The target is an addiction module antitoxin: MESMKLLKTLMSIKRLCVKYEIRVLKEYKKNYKKLTLKEKDLVDEIVYRLSNNETLERKYKDHKLKGEFKELRECHVKPDLLLIYQKQDDKLILTCINIGSHSELF

The starting nanobody binder, numbered sequentially rather than by an antibody scheme: EVQVVESGGGLVQPGGSLRLSCAASGFTSSSSPRIIAWYRQAPGNQHERVAIIFSSGSTNYPDSVKGRFTISRDNAKNTGYLQMNSLKSEDTAVYYCARITFPSDDADFITYWGQGTQVTVSS

Every structure and effect described here comes from a computational prediction of the interface, not from measurement.

## Step 1: Ser104 to Val

Mutating binder Ser104 to Val, in CDR3, is predicted to leave binding about the same. Serine has no steady partner, whereas valine meets target Lys29 and Tyr32. Binder Arg34 meanwhile loses its salt bridges. The starting design remains the parent, the best design so far.

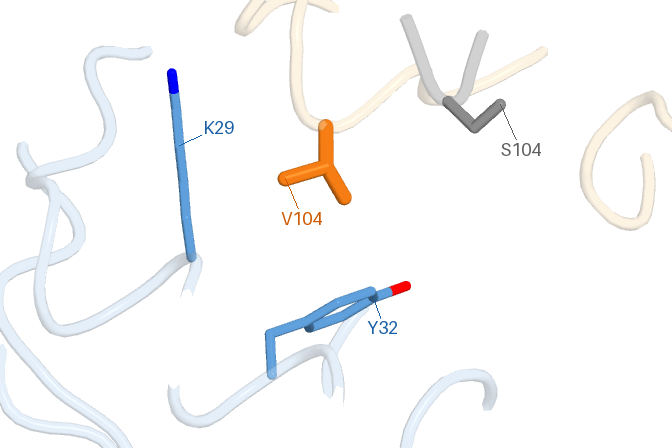
Ser104 to Val beside target Lys29 and Tyr32, with the old side chain gray, the new one orange and target residues blue. Each close-up shows one of several predicted models, with close polar atoms joined by dashes; the description keeps to bonds found in a majority of the models.

## Step 2: Arg34 to Gly

Arg34 to Gly, in CDR1, has a neutral predicted effect and is not kept. Salt bridges to target Asp41 and Asp44 disappear. New contacts elsewhere, including binder Phe102 against target Ile22, may compensate.

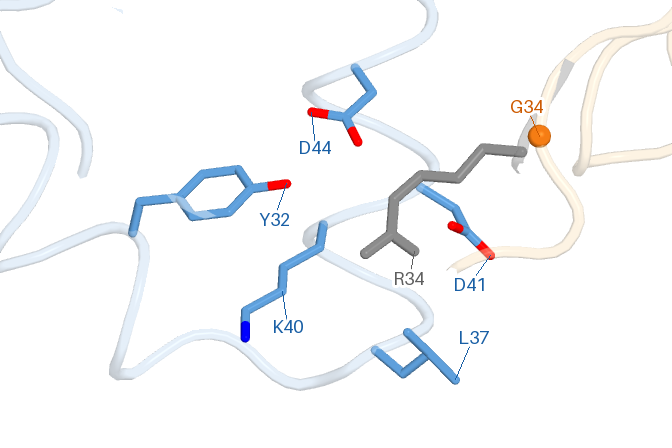
Arg34 to Gly, with target Leu37, Asp41 and Asp44.

## Step 3: Arg34 to Trp and Phe54 to Arg

Together, Arg34 to Trp and Phe54 to Arg are predicted to destabilize the complex severely, so the parent stands. In the parent, Phe54 of CDR2 lies against target Glu45, Tyr48 and Arg49. The variant cannot be placed reliably on the target. Lost aromatic packing is a plausible cause, but either mutation could be responsible.

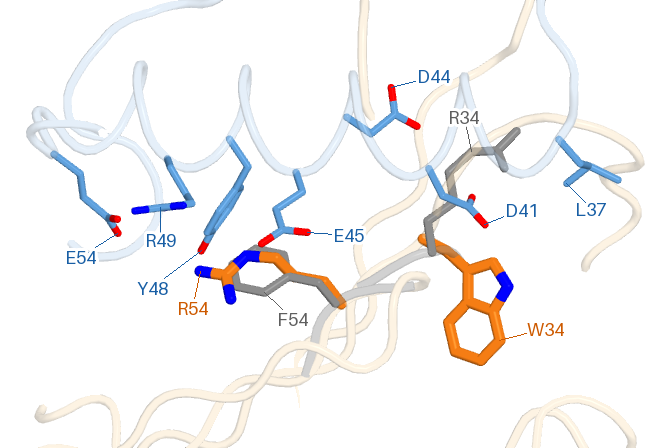
Arg34 to Trp and Phe54 to Arg, overlaid on the parent's pose near target Asp41, Asp44, Glu45, Tyr48 and Arg49.

## Step 4: Ala107 to Ile

Predicted binding hardly moves with Ala107 to Ile in CDR3. Alanine grazes target Ile22 and Val24, and the larger isoleucine only brushes Val24, so the added bulk finds no extra packing. Alanine stays.

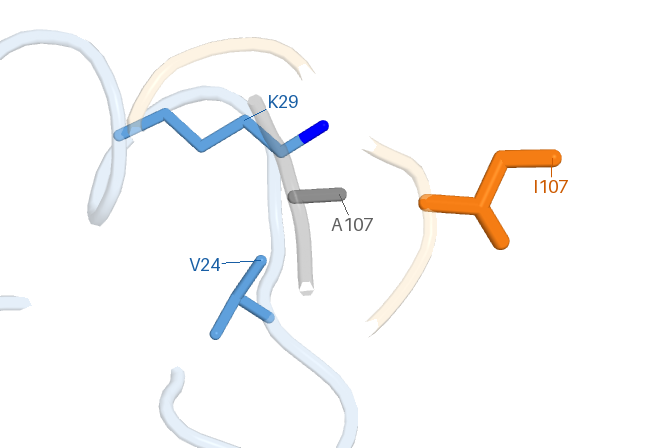
Ala107 to Ile, with target Val24 and Lys29.

## Step 5: Ser55 to Gly

Ser55 to Gly, in CDR2, is predicted to stabilize the complex greatly, and the variant becomes the parent. Direct contact with target Asp41 actually fades. Elsewhere, binder Arg34, Phe102 and Pro103 gain contacts with target Leu37, Ile22 and Val24, respectively, while Arg34 loses target Asp44 and binder Ile35 leaves target Tyr48. Glycine's small size and backbone freedom may let the loops settle more favorably.

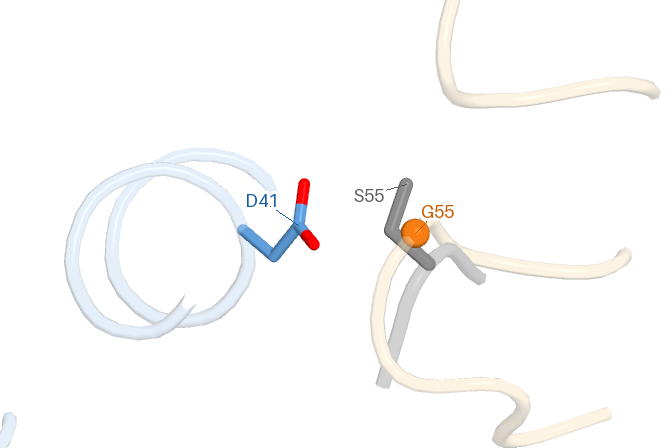
Ser55 to Gly beside target Asp41.

## Step 6: Arg34 to Thr

The predicted effect of Arg34 to Thr is negative, and arginine is retained. Threonine gives up the contact with target Leu37 and the salt bridge to Asp41, only skimming Asp41 and Asp44. Since glycine is tolerated in step 2, lost charge alone is an unlikely explanation. The branched threonine may suit this loop poorly.

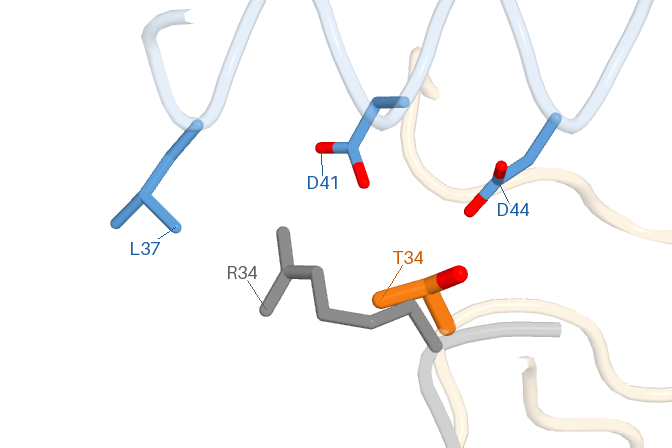
Arg34 to Thr, with target Leu37, Asp41 and Asp44.

## Step 7: Gly55 to Asn and Phe102 to Met

Combining Gly55 to Asn with Phe102 to Met leaves predicted stability essentially unchanged, and neither is kept. Asparagine rests against target Asp41. In CDR3, methionine covers the same target residues as phenylalanine (Ile22, Asp44, Val47 and Tyr48). A flexible hydrophobic chain may therefore substitute for the ring, although the two mutations could mask each other.

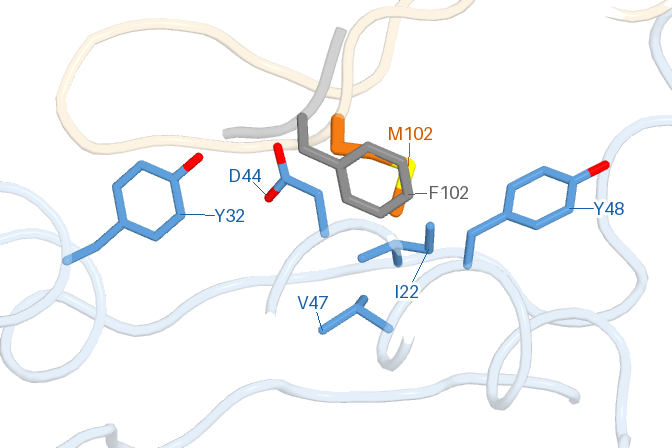
Phe102 to Met among target Ile22, Asp44, Val47 and Tyr48.

## Step 8: Thr111 to Ile

Thr111 to Ile, in CDR3, is predicted neither to boost nor to diminish binding. Both side chains touch target Cys17, and the more hydrophobic one reaches no new partner. The parent is unchanged.

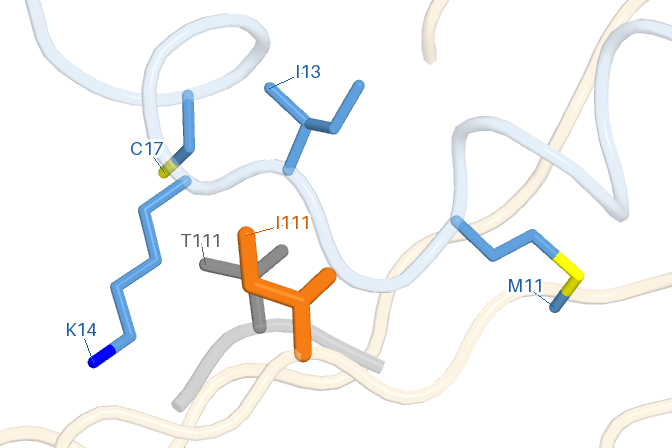
Thr111 to Ile near target Ile13, Lys14 and Cys17.

## Step 9: Pro103 to Asn

Pro103 to Asn, in CDR3, is predicted to boost binding and is carried forward. Proline touches target Val24, while asparagine has no lasting contact. The pose shifts, however: binder Phe54, Phe102 and Ala107 gain target Arg49, Tyr32 and Arg23, respectively, as some other contacts lapse. Releasing proline's backbone constraint may help its neighbors fit.

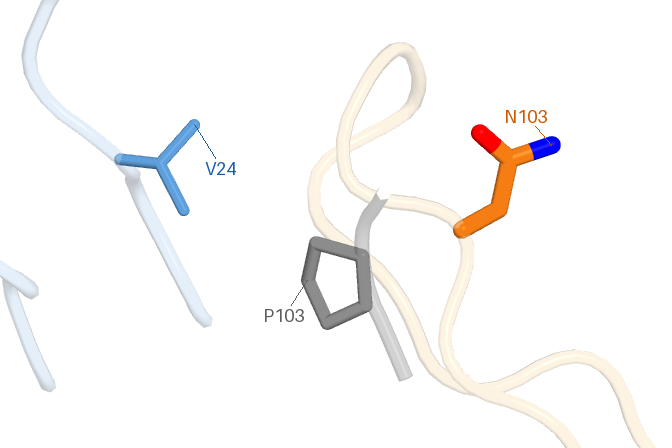
Pro103 to Asn beside target Val24.

## Step 10: Ser104 to Val and Asp106 to Leu

Ser104 to Val and Asp106 to Leu together have a positive predicted effect, and both enter the parent. Serine meets only target Tyr32, whereas valine reaches Tyr28, Lys29, Tyr32 and Lys33, whose rings and long carbon chains suit a nonpolar partner. Binder position 106 has no steady contact before or after. Valine's packing is a tempting explanation, but that mutation alone is neutral in step 1, so the shifted pose or the leucine may also matter.

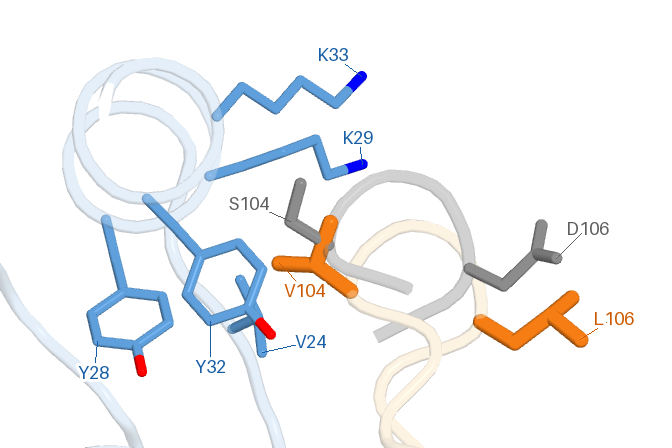
Ser104 to Val and Asp106 to Leu, with target Tyr28, Lys29, Tyr32 and Lys33.

## Step 11: Phe109 to Arg

Phe109 to Arg, in CDR3, is predicted to diminish binding and is set aside. The ring sits against target Ile22, Asp44, Val47 and Tyr48. Of these, arginine keeps only Tyr48, and it brings its positive charge close to target Lys19. New hydrogen bonds to target Ser51 and Asn52 apparently cannot repay the lost packing and likely repulsion.

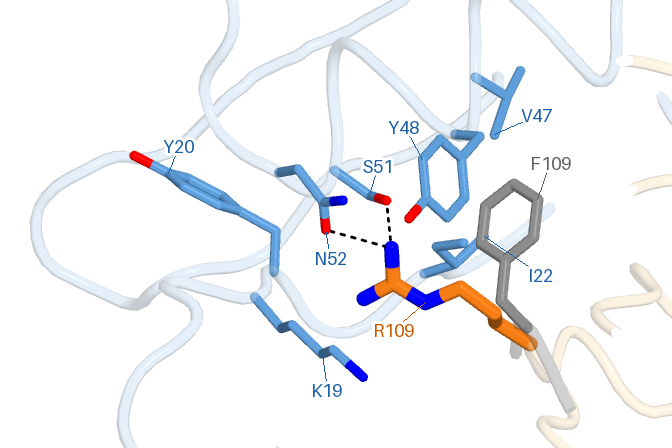
Phe109 to Arg, with target Lys19, Ile22, Tyr48, Ser51 and Asn52.

## Step 12: Ala107 to Asp

With Ala107 to Asp, the complex is predicted to be about as stable as before, so alanine remains. Aspartate keeps the contact with target Val24, hydrogen bonds to its backbone and reaches target Arg23. The cost of stripping water from a charged group may cancel these gains.

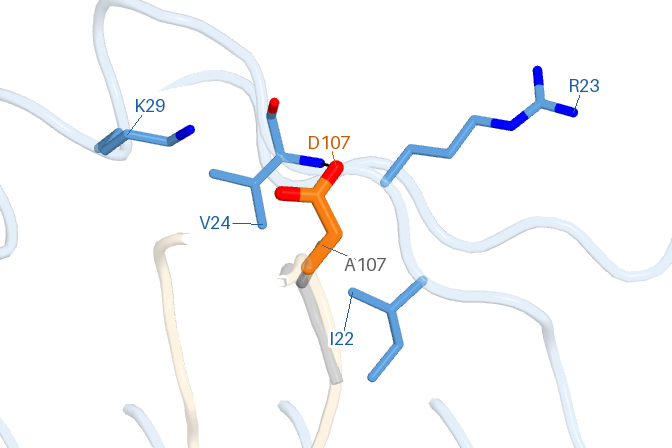
Ala107 to Asp beside target Arg23 and Val24.

## Step 13: Phe109 to Tyr

Phe109 to Tyr makes little predicted difference and is not adopted. The ring still meets target Ile22, Val47 and Tyr48, and tyrosine adds hydrogen bonds to the backbone of Asp44 and Tyr48, while binder Ile100 loses that tyrosine. Compared with step 11, this suggests that ring packing matters more here than extra hydrogen bonds.

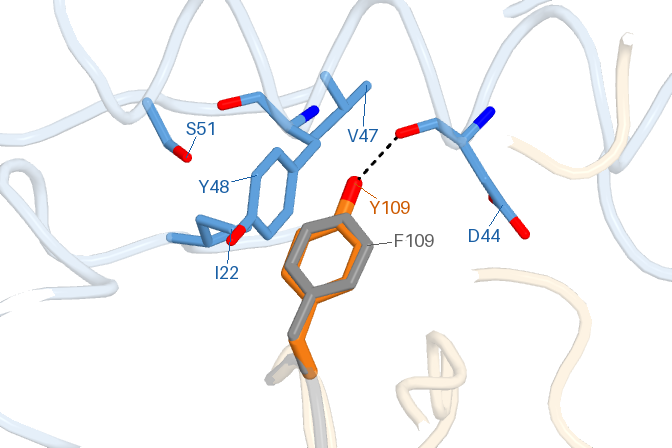
Phe109 to Tyr among target Ile22, Asp44, Val47 and Tyr48.

## Step 14: Arg34 to Gly

On the current parent, Arg34 to Gly is again predicted to be neutral and is not kept. The salt bridge to target Asp41 and the contact with Leu37 vanish. The glycine backbone and binder Ser32 now hydrogen bond to Asp41, perhaps standing in for arginine.

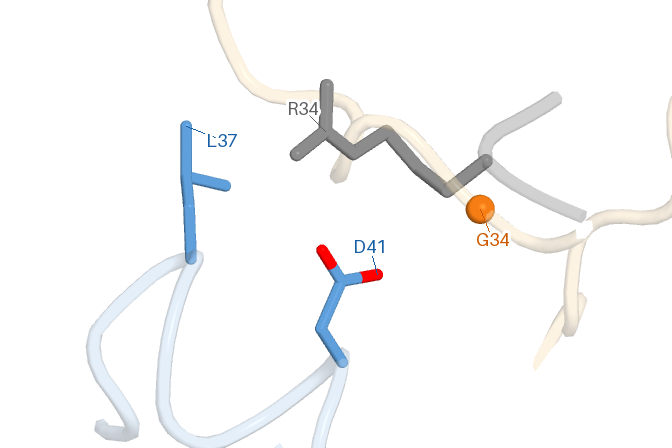
Arg34 to Gly, with target Leu37 and Asp41.

## Step 15: Asp105 to Leu and Ala107 to Val

Pairing Asp105 to Leu with Ala107 to Val in CDR3 is predicted to destabilize the complex, and the parent stands. Valine extends from target Val24 to Ile22 and Arg23. Leucine, however, forfeits the salt bridge to target Lys33, and binder Val104 loses target Tyr28 and Lys33. Because position 107 tolerates other mutations, losing aspartate is the likelier cause, though it is not tested alone.

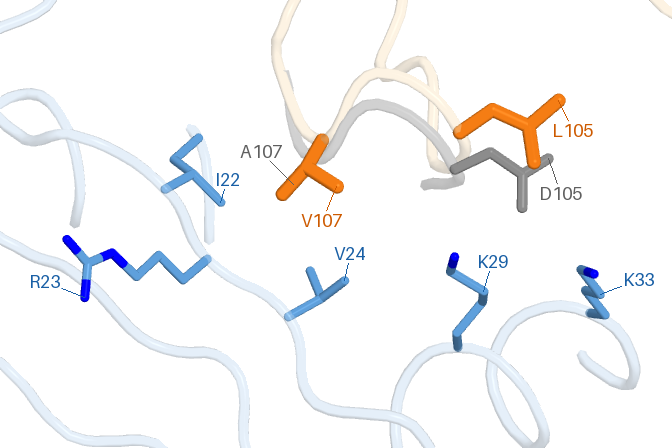
Asp105 to Leu and Ala107 to Val, with target Ile22, Arg23, Val24 and Lys33.

## Step 16: Arg34 to Gly and Ser56 to Leu

Arg34 to Gly with Ser56 to Leu has no clear predicted effect, and neither is adopted. Glycine only grazes target Asp41, which binder Ser32 again engages. In CDR2, leucine trades serine's hydrogen bond to target Glu45 for packing against Lys38, Asp41 and Leu42. The gains and losses appear to balance.

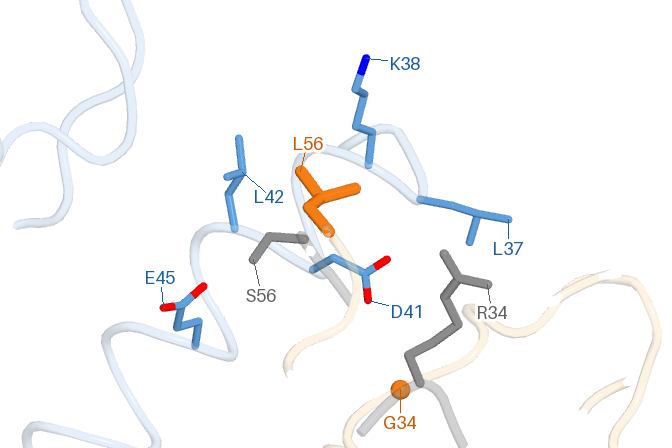
Arg34 to Gly and Ser56 to Leu, with target Leu37, Lys38, Asp41, Leu42 and Glu45.

## The resulting design

The best design is the parent from step 10, carrying Ser55 to Gly, Pro103 to Asn, Ser104 to Val and Asp106 to Leu. It is predicted to form a far more stable complex than the start, with a confidently modelled interface.

Its sequence is: EVQVVESGGGLVQPGGSLRLSCAASGFTSSSSPRIIAWYRQAPGNQHERVAIIFGSGSTNYPDSVKGRFTISRDNAKNTGYLQMNSLKSEDTAVYYCARITFNVDLADFITYWGQGTQVTVSS

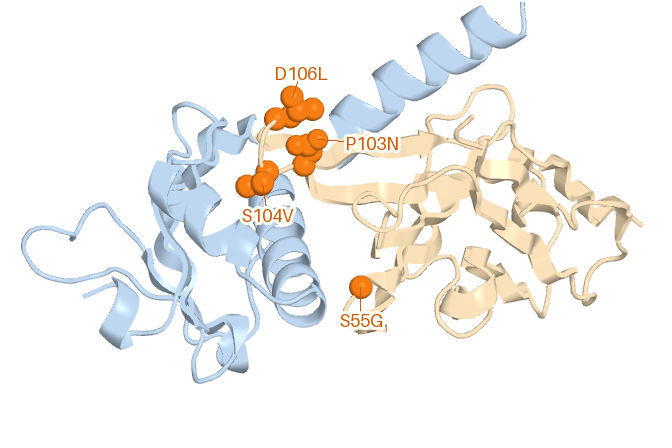
The final complex, with the target pale blue, the binder pale orange and the side chains that differ from the start as orange spheres.

## What this target wants

The predictions favor a hydrophobic center. Binder Ile52, Phe54, Ile100 and Phe109 gather around target Tyr48, while Phe102 and Phe109 cover target Ile22. Binder Val104 meets the target helix bearing Tyr28 and Tyr32, and framework residues Tyr39, His47 and Trp113 cover target Ile13.

Polar contacts complete the site: binder Asp105 pairs with target Lys33, and binder Ser56 and Ser58 hydrogen bond to target Glu45. Binder position 34, facing target Asp41, accepts arginine or glycine. Gly55 and Asn103 are favored in the binder despite making little direct contact, probably through loop shape.

For the binder, the predictions favor keeping an aromatic ring at 109 and disfavor arginine there or threonine at 34. Paired mutations suggest, less directly, avoiding replacement of Phe54 or Asp105. Extra hydrophobic bulk at 107 or 111 brings no predicted benefit.